Antibody variants against a bacterial cupin type-2 domain-containing protein

Target, a bacterial cupin type-2 domain-containing protein: MKITRLNECEPTPVNMAGIKGVVKQVPIGKADGAPNFSIRVFTLEPGGHTPHHSHESEHLNYILEGSGVALEGDTEHAIRQGDYLLVKPHEVHQYRNTGDKPLVFMCMVPSAYE

Starting antibody Fv, with heavy (HC) and light (LC) chains each numbered sequentially: VH: EVQLVESGGGLVQPGGSLRLSCAASGFTFSGYAMNWVRQAPGKGLEWVSWIEYSSRETYYADSVKGRFTISRDNAKNSLSLQMNSLRDEDTAVYYCARSQYIDYYNDLDVWGQGTTVTVSS VL: DIQMTQSPSSVSASVGDRVTITCRASQGIHNQLAWYQQKPGKAPKFLIYAASRLQSGVPSRFSGSGSGTDFTLTISSLQPEDFATYYCLQYGYETQTFGGGTKVEIK

Co-folded model of the target and the binder:
Amino acid sequence: MKITRLNECEPTPVNMAGIKGVVKQVPIGKADGAPNFSIRVFTLEPGGHTPHHSHESEHLNYILEGSGVALEGDTEHAIRQGDYLLVKPHEVHQYRNTGDKPLVFMCMVPSAYE
Amino acid sequence: EVQLVESGGGLVQPGGSLRLSCAASGFTFSGYAMNWVRQAPGKGLEWVSWIEYSSRETYYADSVKGRFTISRDNAKNSLSLQMNSLRDEDTAVYYCARSQYIDYYNDLDVWGQGTTVTVSS
Amino acid sequence: DIQMTQSPSSVSASVGDRVTITCRASQGIHNQLAWYQQKPGKAPKFLIYAASRLQSGVPSRFSGSGSGTDFTLTISSLQPEDFATYYCLQYGYETQTFGGGTKVEIK
């Protein structure tokens, strides 16, 4: 059994063209003996955003803290703490922190992403 | 089938201009950032430029900054590279390539076949 | 801008040999490095992302390692189809940089 806290997970900055102000942490994943699912937590600084992209696997997300928008193609959806999100396979999406505090969300994906 | 097809290469004199195009099919083009990458004869790969999915941001290699302009038309599924003030060292095969951002890592996962630009006096 | 130093520039090897290729970044890039394979007359093929993760369909004889500034691509047992030129790509900044390439030739 693994029991951990987010502040015990190594934060990894994600710096590149198309991604701004994103830090990734992996509290539970394949290396811990989780063969099917991985839990990632992303923290977006104010004005930060994830890549605008799609992928084959669905992603399950939960907003832990803050607020912002989720883009579904050209459509903006307001998101805030307590929201659950499903990104379906092949859906083009992006998250943006439009607030003045950190936007923190949990992202559950297949462990193959590790 | 996901495809990228470059066109518009040719012979041009130093100081001249040329516009390259890249036609995309088989995927939602407007969802992805795009790149140009070139390769001079007998030489290695050189990244040239990157454009955000909605054209709000662009980046260029120092070797082409101020002379080349990347653009896109999402309604036509088309990426372009306007090349001005061409020099001998711009002679290369030019590829367009898609940024996948698999798990927030930038990978150029789909490439075109390339189009050849020759700058010669 | 970031410079990528790739070595060796070429290697002659036999089928079954272990081949090691290195890239060094002029500044830290964490694990934001990819490896590409290119055969003559073809566009490059994506092999490895995040320094060490194999793209789907890439044989397990390929492996990548490293973080920060020093990175390695290893082919554990060279096969006839592996004769190609290999490039690293850094993308840890707004601009991207390829290494100079390593040509793997049959001895």

Every structure and outcome here came from computational prediction of the interface, not from measurement.

The first step, HC W50S, replaced a CDR-H2 tryptophan that lay against target residues A17 and G18. The variant ranked far worse than the starting design, which remained the template. Serine made no lasting contact, and LC Q32 lost its hydrogen bond to the target's N15 backbone. A broad ring was probably needed to cover this loop of small residues.

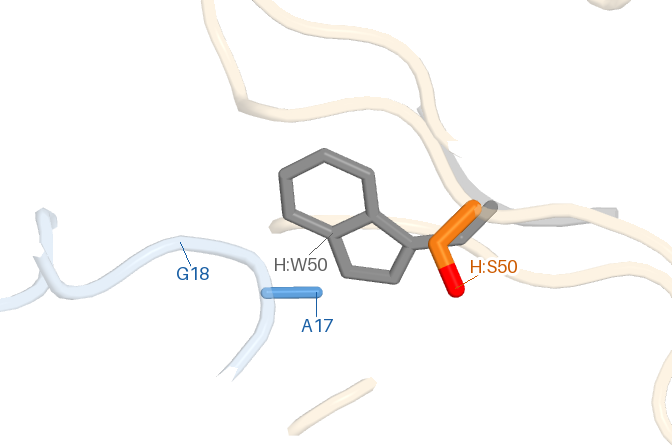
HC W50S beside target A17 and G18, with the old side chain gray, the new one orange and target residues blue. In every panel, a dashed line is a polar contact in that particular model; the text counts only contacts that most of the models share.

LC E94W changed a CDR-L3 glutamate that grazed target A17. It ranked worse and was dropped. Tryptophan engaged A17 no further, and although LC H30 reached target T12, LC Q32 again lost its hydrogen bond. The added bulk may have disturbed its neighbours.

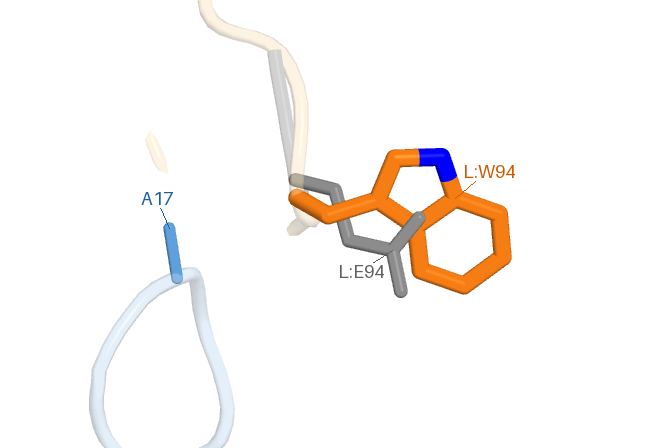
LC E94W near target A17.

Next came HC Y101D with LC Q32G. The CDR-H3 tyrosine had rested against target M16, I19, P51 and H53 and hydrogen-bonded to A17 and H53, while the CDR-L1 glutamine had contacted N15 and M16. Ranking far worse, the pair was discarded. The antibody shifted, aspartate met target H55 and Y113, and glycine held no contact. Losing the ring plausibly removed an anchor, though either mutation could have contributed.

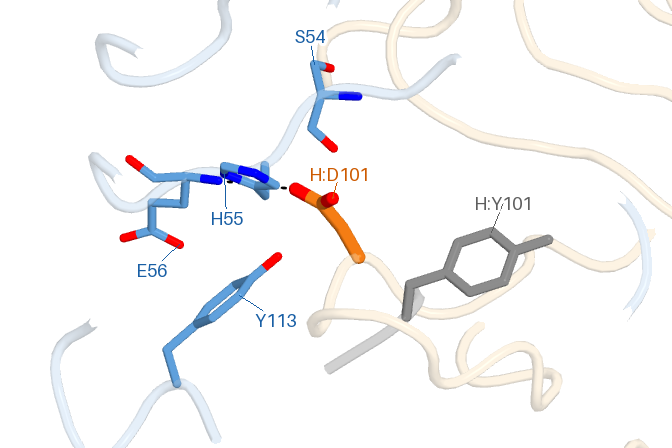
HC Y101D near target S54, H55, E56 and Y113, with the old binder laid onto the new pose.

LC G92L and LC E94W altered CDR-L3 residues that lightly touched target N15 and A17, respectively. The result ranked far worse, so the template stayed. No reliable placement was predicted, leaving crowding by two larger side chains as only a guess.

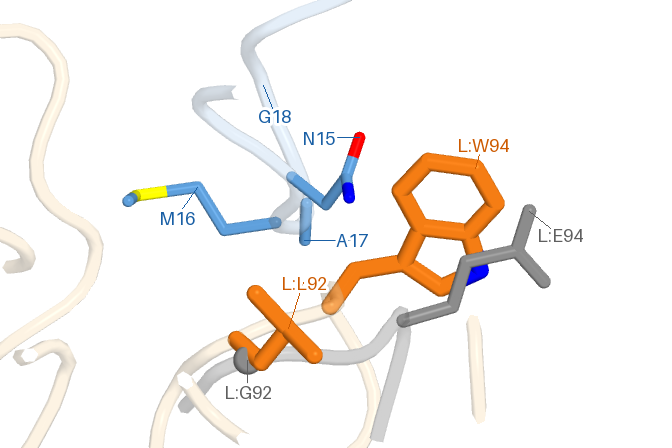
LC G92L and LC E94W near target N15 to G18, with the variant laid onto the template's pose.

HC Y53E exchanged a CDR-H2 tyrosine lying against target H52. This ranked worse and was set aside. Glutamate touched target H52 and H53 and bonded to the latter's backbone, but nearby hydrogen bonds rearranged and LC Q32 left target M16. An aromatic ring seemingly suited H52 better, despite the new contacts.

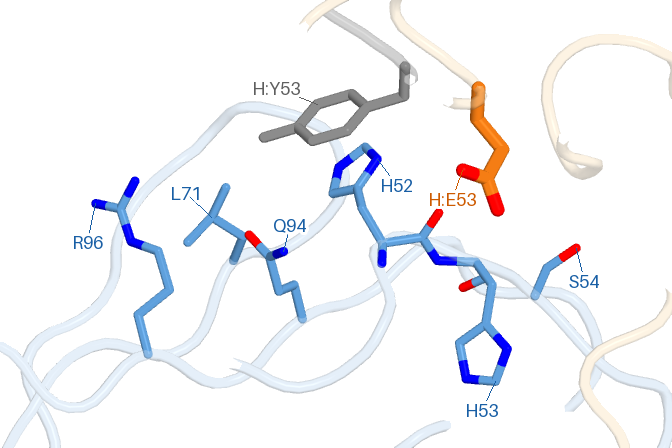
HC Y53E among target H52, H53, S54, L71, Q94 and R96.

The following step paired HC Q100E, at the fringe of target H53 and S54, with LC R53Y. The CDR-L2 arginine had bonded to the backbone of target Y113 and E114 while sitting near the positive K24 and R40. The ranking was about level, and neither mutation was kept. Glutamate stayed peripheral and tyrosine held no contact, so relief from repulsion may have offset the lost bonds.

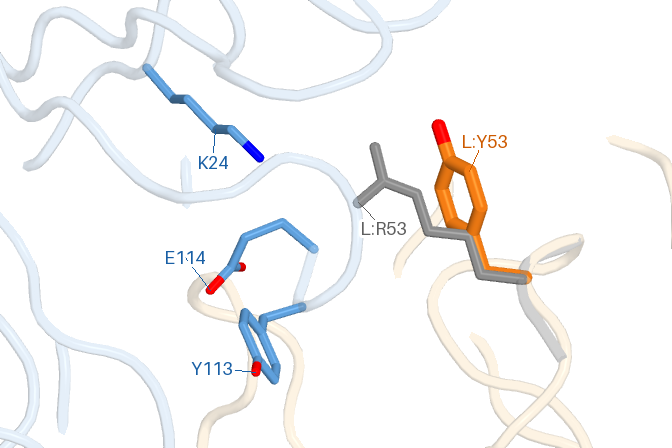
LC R53Y near target K24, Y113 and E114.

LC Y91I replaced a CDR-L3 tyrosine that leaned on target M16. It ranked better and became the template. Isoleucine preserved that contact, and HC Y101 now also pressed against target A17. A compact, branched hydrocarbon probably suited the methionine while letting neighbouring residues settle.

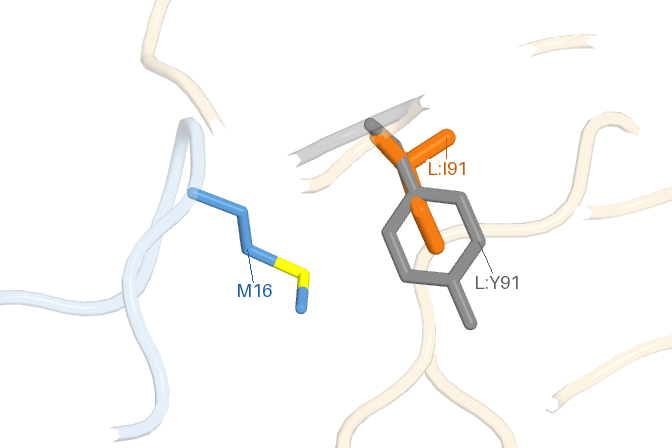
LC Y91I beside target M16.

HC Y105R changed a CDR-H3 tyrosine that only brushed target M16. The variant ranked worse and was rejected. Arginine remained marginal, while both HC Y101 and LC I91 lost contact with M16. A charge may have been unwelcome beside this nonpolar side chain.

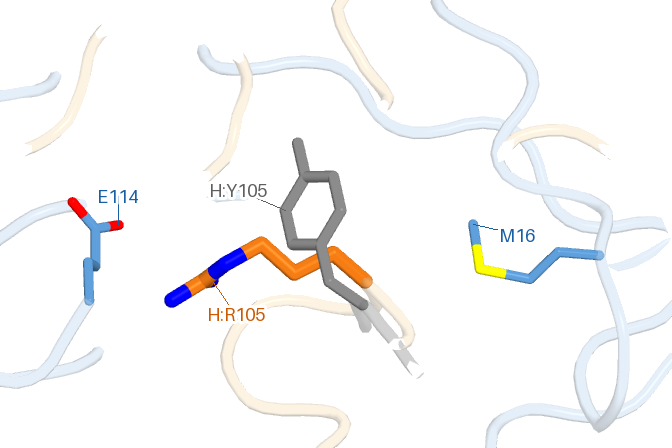
HC Y105R near target M16 and E114.

HC Y105F was then combined with LC E94P, at positions that skimmed target M16 and A17, respectively. Together they ranked better, and both were carried forward. Phenylalanine still skimmed M16, and proline lay loosely along target N15 to A17. LC H30 gained contact with target T12 and LC Q32 bonded to the P13 backbone, although HC Y101 left M16. The benefit may have come through loop shape, but neither mutation could be credited alone.

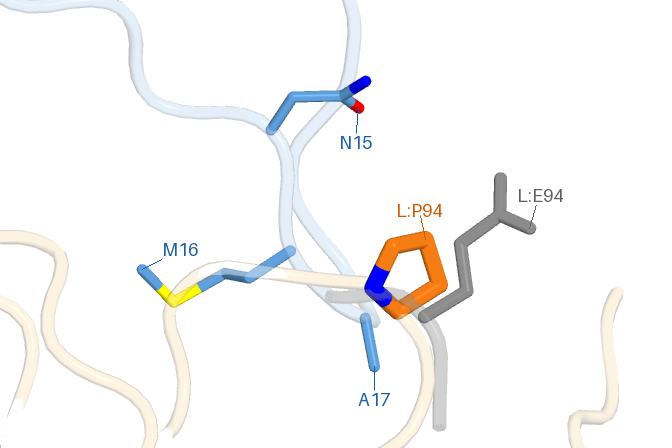
LC E94P beside target N15, M16 and A17.

HC R56E and HC D103T replaced an arginine near the like-charged target R96 and an aspartate that formed salt bridges with target K24 and R40. This combination ranked worse, leaving the template unchanged. Glutamate found no steady partner, while threonine touched target Y113 and E114 and bonded to K24 through its own backbone. Losing the salt bridges likely outweighed any reduced repulsion.

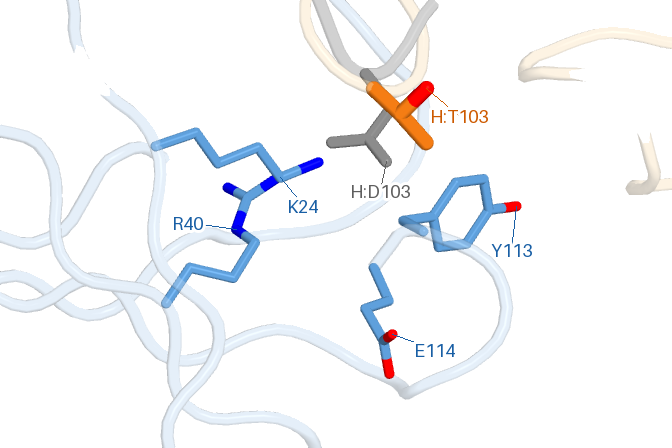
HC D103T among target K24, R40, Y113 and E114.

HC Q100N shortened a CDR-H3 glutamine in faint contact with target S54. It ranked about the same and was not adopted. Asparagine was equally peripheral, suggesting that side-chain length mattered little here.

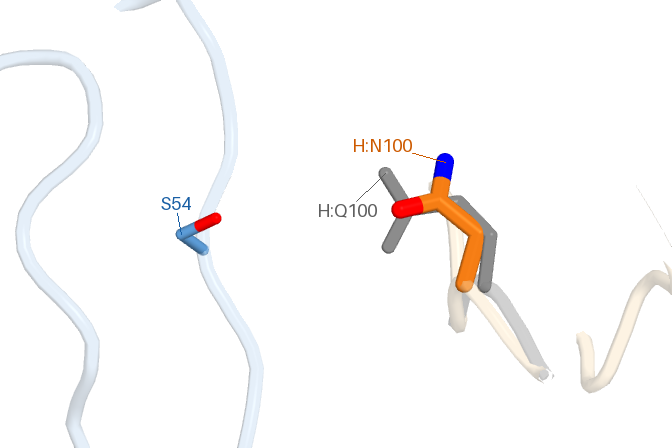
HC Q100N near target S54.

HC N106F and LC I91L involved an asparagine bordering target M16 and A17 and the isoleucine resting on M16. The pair ranked worse and was abandoned. Both new side chains contacted M16, but HC Y101 lost its packing with target A17 and its hydrogen bond to H53. Refilling the space around the methionine may have displaced that tyrosine.

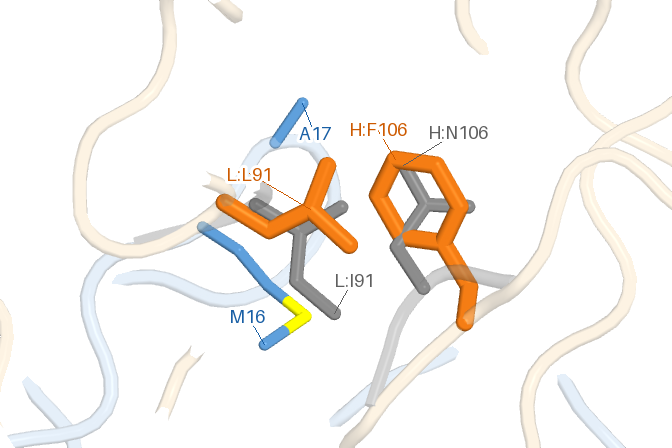
HC N106F and LC I91L beside target M16 and A17.

HC Q100T, at the edge of target S54, accompanied HC Y104K, whose tyrosine had nestled among target I19, V22, F42, T50, P51 and H53. They ranked far worse, and the template stood. Threonine held no contact, lysine merely grazed target Y113, and HC Y101 lost contacts too. Since HC position 100 had tolerated other mutations, the likelier cause was trading a ring for a charge at a largely nonpolar pocket.

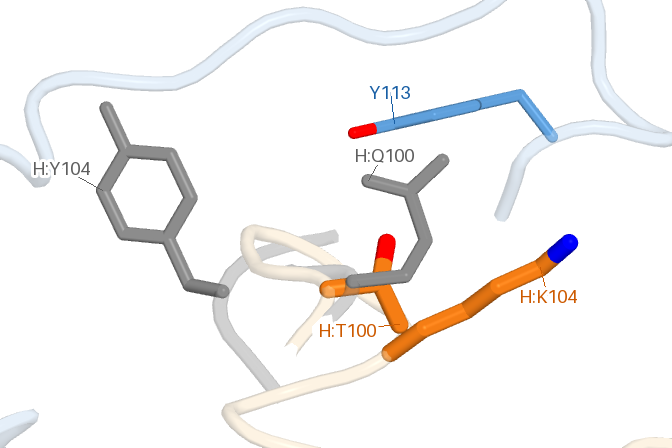
HC Y104K and HC Q100T with target Y113, the old binder laid onto the new pose.

HC Y32N and LC Y49T replaced a CDR-H1 tyrosine hydrogen-bonded to target S54 and a framework tyrosine just reaching target Y113. The variant ranked better and took over as the template. Neither new residue made a steady contact, but HC I102 settled against target H55 and Y113, and HC N106 against M16. One or both smaller side chains may have given CDR-H3 room to approach.

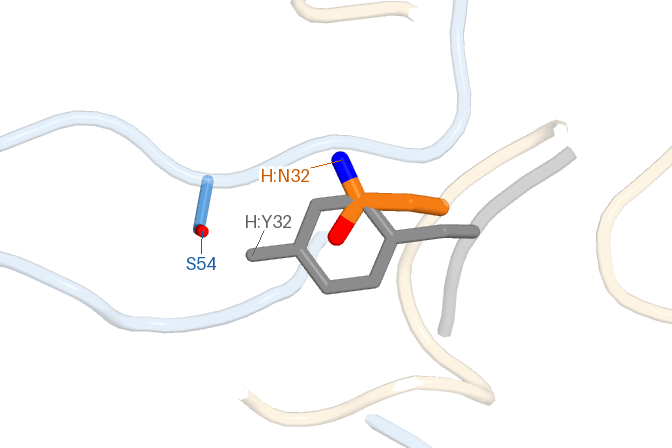
HC Y32N near target S54.

HC Y53L and HC Y101D removed the tyrosine on target H52 and the one spanning target A17, I19, P51 and H53. This step ranked far worse and was not retained. Leucine touched target H52, H53 and V92, but aspartate held only H53. The short, charged side chain presumably could not cover the nonpolar surface that the ring had occupied.

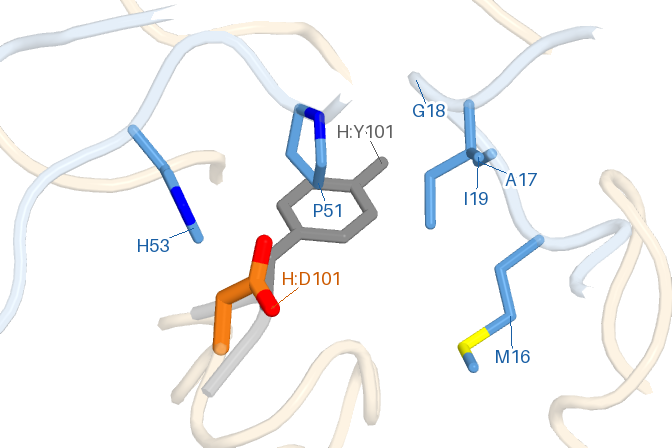
HC Y101D among target M16 to I19, P51 and H53.

HC G31Y was also tried with HC Y101D. The CDR-H1 glycine had bonded through its backbone to target H52, and HC Y101 had spanned the same patch as before. These ranked far worse and were dropped. The new tyrosine contacted target V92, aspartate again held only H53, and HC E52 lost its salt bridge to target R96. HC Y101D was never tested alone, but its poor showing with every partner made it the likely cause.

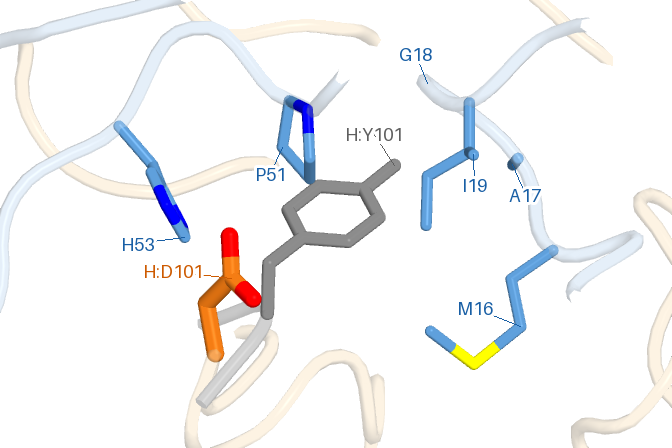
HC Y101D, in the variant with HC G31Y, beside target M16 to I19, P51 and H53.

The best design carried HC Y32N, HC Y105F, LC Y49T, LC Y91I and LC E94P. It ranked far better than the start, and its interface was predicted with confidence.

Its sequence: VH: EVQLVESGGGLVQPGGSLRLSCAASGFTFSGNAMNWVRQAPGKGLEWVSWIEYSSRETYYADSVKGRFTISRDNAKNSLSLQMNSLRDEDTAVYYCARSQYIDYFNDLDVWGQGTTVTVSS VL: DIQMTQSPSSVSASVGDRVTITCRASQGIHNQLAWYQQKPGKAPKFLITAASRLQSGVPSRFSGSGSGTDFTLTISSLQPEDFATYYCLQIGYPTQTFGGGTKVEIK

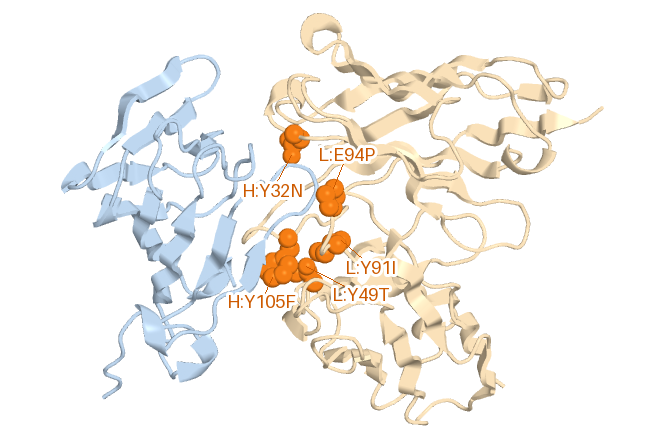
The whole final complex, with the target pale blue, the binder pale orange and side chains that differ from the start as orange spheres.

The predictions favored an interface carried by aromatic side chains: HC Y101 across target A17, I19, P51 and H53, HC Y104 in the pocket around target V22 and F42, HC W50 over target A17 and G18, and HC Y53 against target H52. They also favored acidic partners for the target's basic residues, with HC D103 facing K24 and R40 and HC E52 facing R96.

Around target M16, the preferred residues were isoleucine at LC 91 and, as a pair, phenylalanine at HC 105 and proline at LC 94. Smaller polar residues at HC 32 and LC 49 were likewise favored together, while HC 100 accepted conservative changes. The predictions argued against replacing the central rings with small or charged residues, giving up the HC D103 salt bridges, placing a positive charge at HC 105, or adding bulk along the target's N15 to A17 loop.